The binder covered one face and edge of a β-sheet, plus the start of a nearby helix, on a DUF4019 domain-containing protein from Collimonas sp. OK412. All structures and outcomes here were predicted computationally, and none was tested experimentally.

Target sequence: MKRIFNLIPGLFICLLASMSNGAIAQESTSADALIQKGLVVLQQIDGNATGDVWENAASFVKMRILKETFVKNMNQARSTIGAVSGRRWASVVRIRYDADIQNTPAGLYANIDYATDLKDGHTVFELISFQLDPNGVWRMTGYVPRDKQ

Starting minibinder, 93 residues: MRRRVISAFMEADPADAPPPRTPAERRALARRAADLLRAEAAREGSPNLLRAADLIDLGLLRVVPGVQEFLGPDGTRVRARVLWLLPRRDDDD

A model of the two together, with the target as the first chain:
């Protein structure tokens, strides 16, 4: 029993350490990563999980807007469009602000715009915005549904 | 304050560029967008960008320049110049 575990402990420990070190890494800034994370947020909004969207929003958002106000406004914005049949990403923008301005903290931001097909045959547009936080996590900062691009 | 666009197929610079007026200008914009998407895909390993470039070449996506406006959580308006990748339309309105 004791003799067996000496042969593998180093490899097993290295794998665990690698996984632990990966957990502190910055989230990918790739278009694919952002597109996918935006779709997850849109699915949460579709499912009336907008309280969870607020919990994971950027800290400056959470400090400026109460959860119940955010949920009310988000659900109202989503209610302006009908049932969704599909979504296709249409645009990805990454913007870096080098210094704080009044209402925009410095940092890296991303906007993903989706062309959203509705079950009634119309196409609308939905923007999801993120800010990369100091811990390297993309945090939601905005949702803007609209009829035109 | 300084703002830099990082995505190769998007521009956040507020300087106006007119939309393409002719079929030749639209084709030139489409080629440039596909080139930018492929260059970005090569840098970051994003298959969605590569697929979009292929669809532009096949005439299945059109490239639409414009201005994206969005509201921050405090109601501030932010404007960015963008290229939208939209399905080809047969009826041009």
């Amino acid at each position: 029993m004791k003799r067996i575990f000496n042969l593998i402990p180093g490899l097993f420990i290295c794998l665990l350490a690698s996984m632990s070190n990966g957990a502190i890494a910055q989230e990918s800034t790739s278009a694919d990563a952002l597109i996918q994370k935006g779709l997850v947020v849109l699915q949460q909004i579709d499912g009336n999980a907008t309280g969870d969207v607020w919990e994971n929003a950027a800290s400056f958002v959470k400090m400026r807007i109460l959860k119940e106000t955010f949920v009310k406004n988000m659900n109202q914005a989503r209610s302006t469009i009908g049932a969704v049949s599909g979504r296709r990403w249409a645009s990805v923008v990454r913007i870096r602000y080098d210094a704080d301005i009044q209402n925009t903290p410095a940092g890296l931001y991303a906007n993903i715009d989706y062309a959203t097909d509705l079950k009634d045959g119309h196409t609308v547009f939905e923007l999801i915005s993120f800010q990369l936080d100091p811990n390297g996590v993309w945090r939601m900062t905005g949702y803007v549904p609209r009829d035109k691009q | 304050m300084r703002r830099r666009v990082i995505s190769a197929f998007m521009e956040a610079d507020p300087a106006d560029a007119p939309p393409p007026r002719t079929p030749a200008e639209r084709r030139a914009l489409a080629r440039r967008a596909a080139d930018l998407l492929r260059a970005e895909a090569a840098r970051e390993g994003s298959p969605n960008l590569l697929r979009a470039a292929d669809l532009i070449d096949l005439g299945l996506l059109r490239v639409v320049p414009g201005v994206q406006e969005f509201l921050g959580p405090d109601g501030t308006r932010v404007r960015a110049r963008v290229l939208w990748l939209l399905p080809r339309r047969d009826d041009d309105d």

Substituted positions belong to the binder, and the residues they touch belong to the target.

## Round 1: L85V

L85, in the binder's second strand, lay against target W89 and shared a backbone hydrogen bond with A90. Shortening it to valine was predicted to be neutral. Valine kept both interactions and also packed against A90, so either hydrophobic side chain seemed adequate. The start remained the running best.

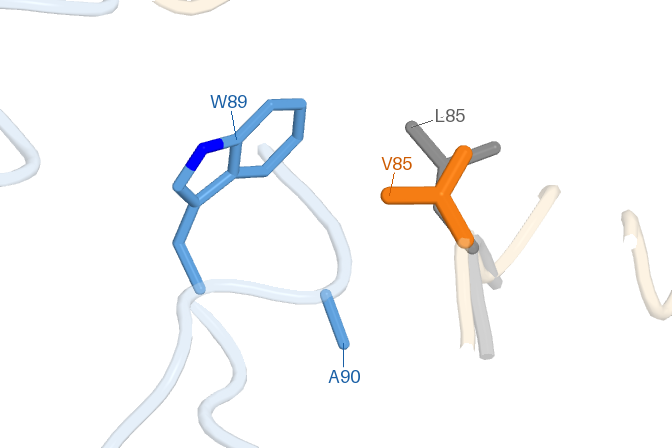
L85V beside target W89 and A90, with the old side chain gray, the new one orange and target residues blue. Throughout, dashed lines are the polar contacts of just the one model drawn; some don't hold up in repeat predictions, and the text doesn't count them.

## Round 2: D35E

D35, in the first helix, had no consistent target contact. With glutamate, predicted binding was unchanged, and the substitution was dropped. The longer side chain kept the charge and found no partner either.

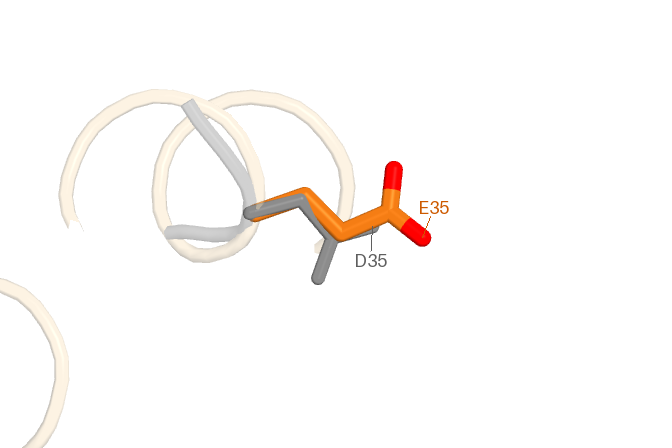
D35E, with no target residue near enough to draw.

## Round 3: R4E

R4, in the N-terminal loop, formed a salt bridge with target D98 and a backbone hydrogen bond with R96, whose like charge sat nearby. The charge reversal was computed to be neutral and was not kept. The binder shifted, and E4 only grazed R94 and I95, suggesting that the original interactions were dispensable.

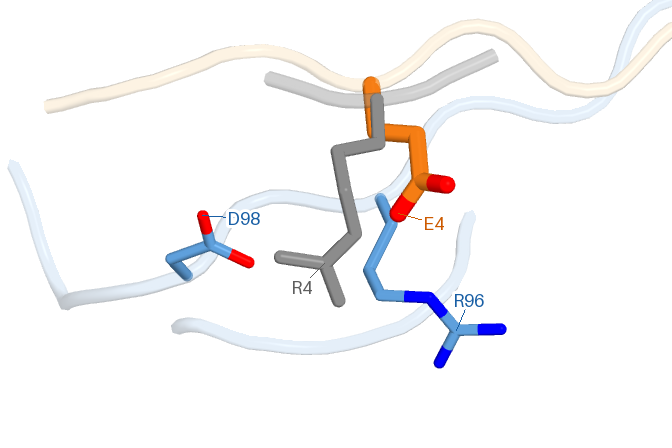
R4E with target R96 and D98.

## Round 4: W84Y

W84, in the second strand, touched target A90, S91, D113 and Q149 and hydrogen-bonded to D113. Tyrosine brought a large predicted gain and became part of the running best.

Y84 retained those contacts, reached F125 and added a hydrogen bond to R146. Its hydroxyl can both donate and accept, which probably suited the neighboring acid and base better than tryptophan's donor-only NH. The binder also repositioned, bringing its L71 against target Y97, I101 and T104, which may have contributed.

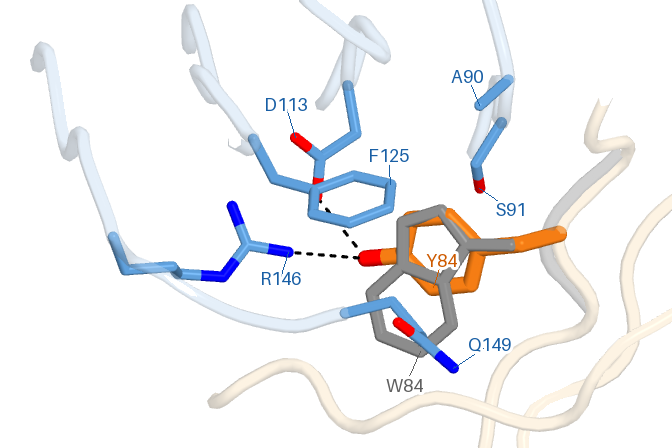
W84Y among target A90, S91, D113, F125, R146 and Q149, with the old binder superimposed on the new pose.

## Round 5: A12I+P14V

Loop residue A12 brushed target L7, while P14 had no lasting contact. The pair made no appreciable difference to predicted binding and was set aside. Neither new side chain engaged the target, so the extra hydrophobic surface apparently went unused.

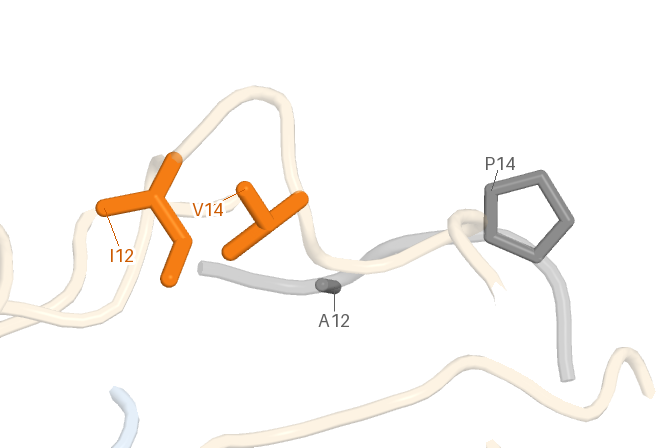
A12I+P14V, with the old binder superimposed on the new pose and no target residue close enough to show.

## Round 6: R3E

R3, in the N-terminal loop, only skimmed target R96, Y97 and D98. Glutamate was predicted to be neutral, leaving the running best as it was. E3 merely brushed R96, probably too loosely for its charge to matter.

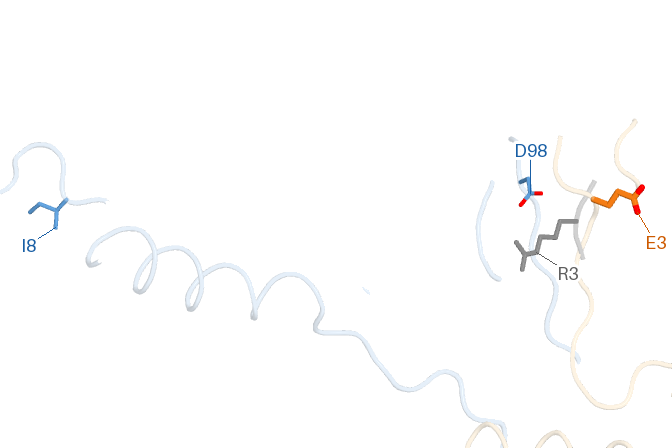
R3E with target I8 and D98.

## Round 7: Y84R

Y84 bridged target D113 and R146 while resting against A90, S91, F125 and Q149. Arginine was computed to be strongly unfavorable and was rejected.

R84 formed a salt bridge with D113 but placed positive charge beside R146. It lost the packing with A90, S91 and F125, and the binder moved. Repulsion and poorer packing likely outweighed the new ion pair.

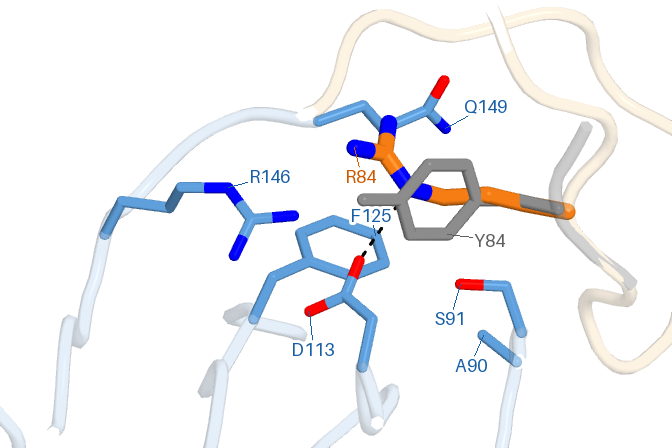
Y84R among target A90, S91, D113, F125, R146 and Q149.

## Round 8: Y84W+P87V

This round returned the tyrosine between target D113 and R146 to tryptophan and replaced P87, which lay against R88 farther along the same binder strand. Predicted binding was sharply reduced, and neither substitution was kept. The model could not place the binder reliably, so no new contacts could be read. Undoing round 4 plausibly explained some of the loss, but P87V was never tested alone.

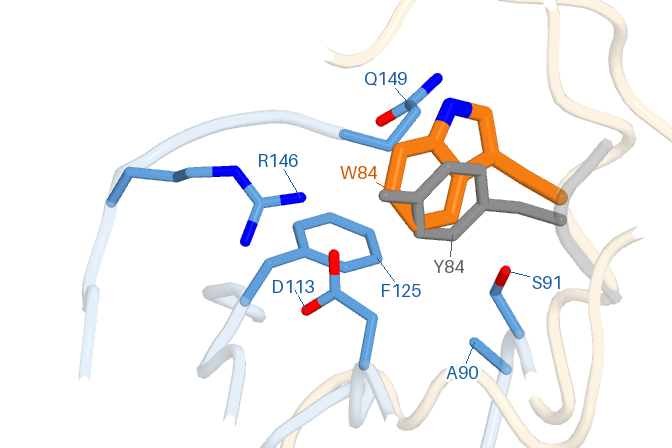
Y84W near target D113, F125 and R146, with the variant superimposed on the earlier design's pose.

## Round 9: L86V

L86, in the second strand, rested on target F125. Valine produced a large predicted loss and was discarded. V86 made no stable contact, and the binder shifted, pulling its L71 off target Y97. The shorter side chain probably could not reach F125, although the same swap had been tolerated next door at 85.

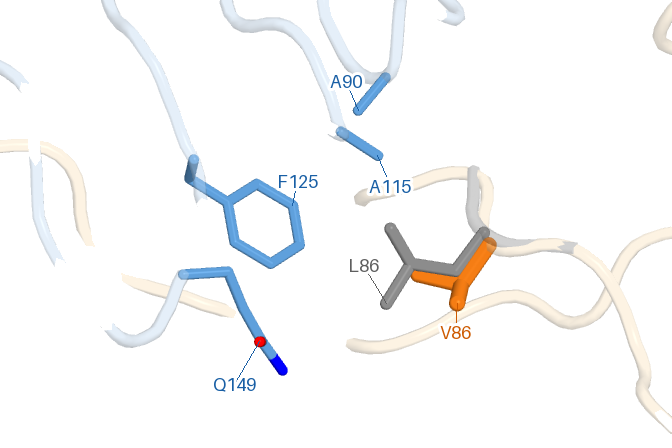
L86V with target A90, A115, F125 and Q149.

## Round 10: R4E+E40L

In the running best, R4 only lightly touched target F5, L7, I95 and R96, while E40 in the first helix formed a salt bridge with R94. By the model, the variant was far less likely to bind, and it went no further.

The binder moved, and E4 made a backbone hydrogen bond with R96 but sat near the like-charged D98. L40 hardly reached R94. The lost salt bridge was a plausible cause, but R4E had been neutral only before W84Y, so the effects could not be separated.

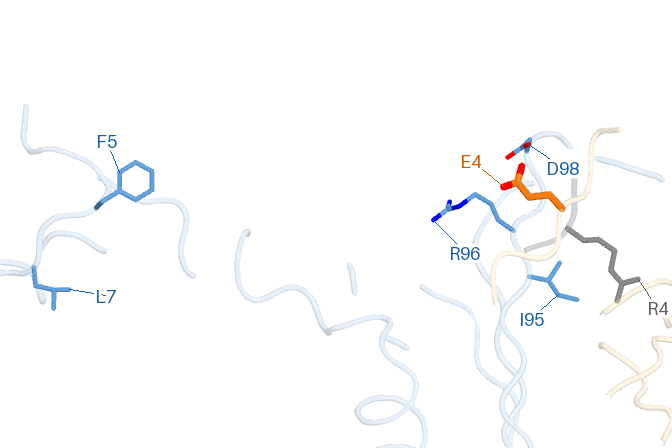
R4E with target F5, L7, I95, R96 and D98.

## Round 11: S7Y+R79T

Loop residue S7 lightly touched target V92, V93 and R94, and R79 in the second strand had no regular partner. Together the substitutions were predicted to be strongly deleterious and were dropped.

Y7 made a backbone hydrogen bond with R94, and T79 stayed out of contact. The binder shifted, separating its L71 from target Y97. A bulky ring at the sheet edge may have forced this, though neither substitution was isolated.

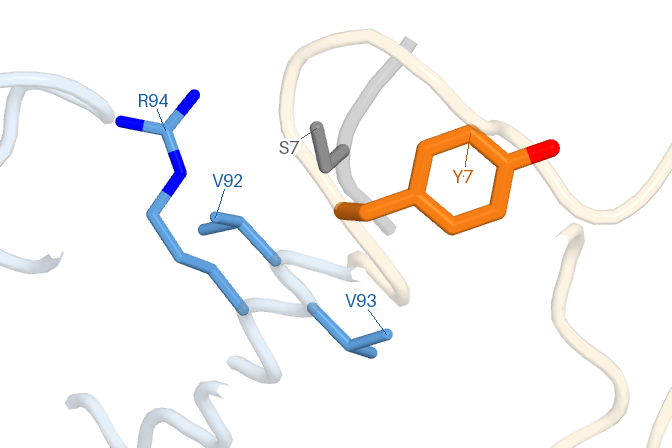
S7Y beside target V92, V93 and R94.

## Round 12: F70Q

F70, in the first strand, covered target V93 and I95. Glutamine was computed to be unfavorable, so phenylalanine stayed. In a shifted pose, Q70 lay against Y109 and N111, and binder L71 lost Y97 and I101. A polar amide was presumably a poor cover for the aliphatic patch.

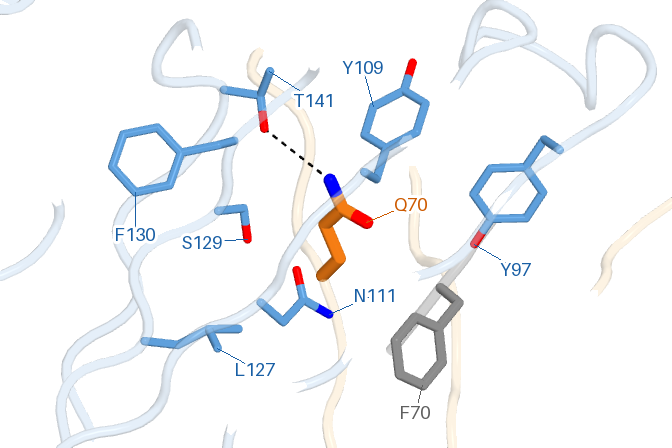
F70Q near target Y97, Y109, N111 and L127, with the old binder superimposed on the new pose.

## Round 13: R79Q

R79, in the second strand, made no persistent target contact. Glutamine left predicted binding unchanged and was not adopted. Q79 also touched nothing steadily, suggesting that the charge here mattered little.

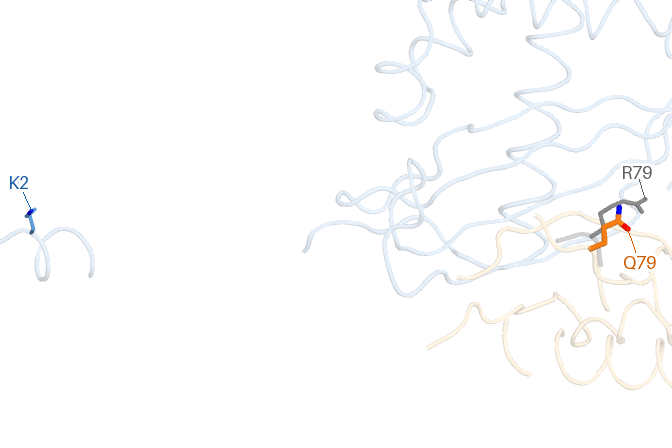
R79Q with target K2.

## Round 14: L55G+G72D

L55, in the second helix, was clear of the target, and G72, in the first strand, grazed I101. Predicted binding improved, and both joined the running best. G55 remained out of contact and D72 still only grazed I101, although binder R3 regained packing with target I95. These contacts did not really explain the gain, and neither substitution could be credited alone.

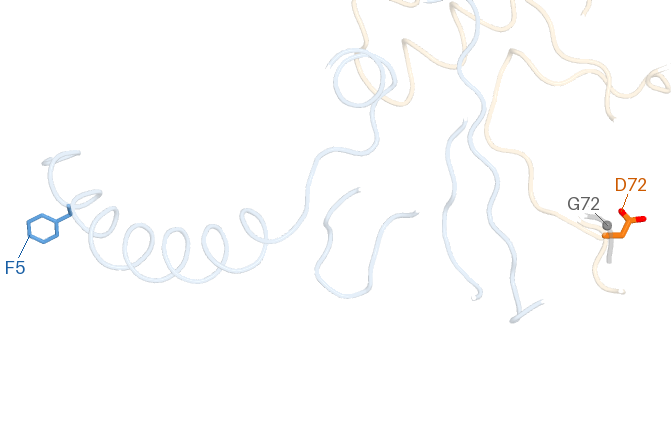
G72D with target F5.

## Round 15: A52R+L86Y

A52, in the second helix, sat against target W89, and L86 against F125. Enlarging both gave a large predicted loss, so neither was retained.

R52 kept the W89 packing and hydrogen-bonded to its backbone, while Y86 touched A90, A115, F125 and Q149. However, binder N48 lost its W89 packing and backbone bond to D32, and Y84 lost F125. Either larger residue may have crowded out established interactions.

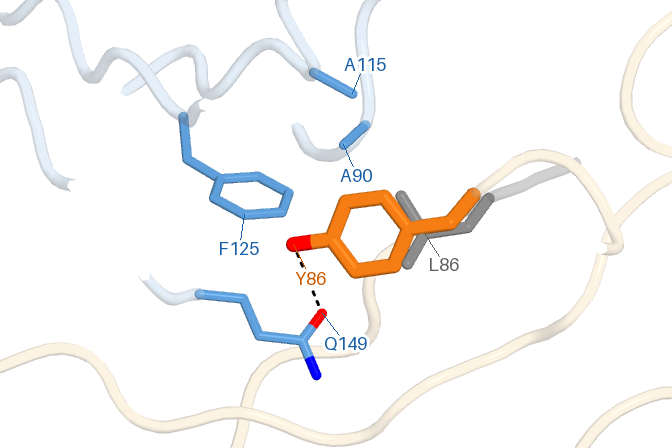
A52R+L86Y at position 86, with target A90, A115, F125 and Q149.

## The final design and the target's preferences

The overall best carried W84Y+L55G+G72D. It had a confidently modelled interface and was predicted to bind far better than the start.

Final sequence: MRRRVISAFMEADPADAPPPRTPAERRALARRAADLLRAEAAREGSPNLLRAADGIDLGLLRVVPGVQEFLDPDGTRVRARVLYLLPRRDDDD

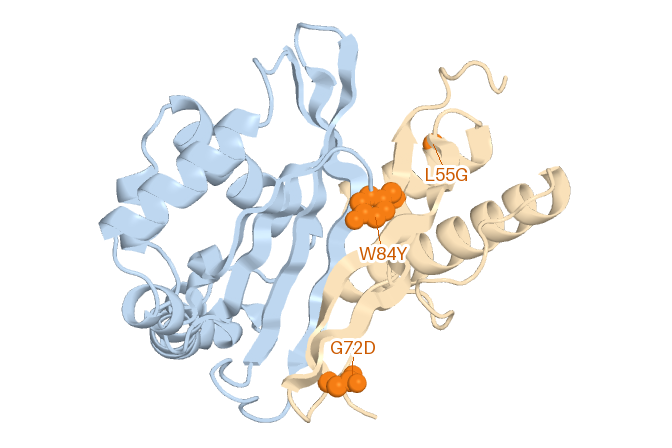
The final complex, with the target pale blue, the binder pale orange and side chains differing from the start as orange spheres.

The predictions favored tyrosine at binder position 84, where an uncharged ring could pack and hydrogen-bond with both target D113 and R146. They also favored leucine's reach at 86 against F125 and phenylalanine at 70 over V93 and I95. Position 85 accepted leucine or valine against W89.

Supporting contacts were less directly tested. Binder L71 lay against target Y97, I101 and T104, acidic E40 and E44 paired with R94, and binder N48, L49 and A52 gathered around target W89.

The model disfavored arginine at 84, valine at 86 and glutamine at 70. More tentatively, since these changes came in pairs, it argued against removing the acid at 40 or adding bulk at 7, 52 or 86.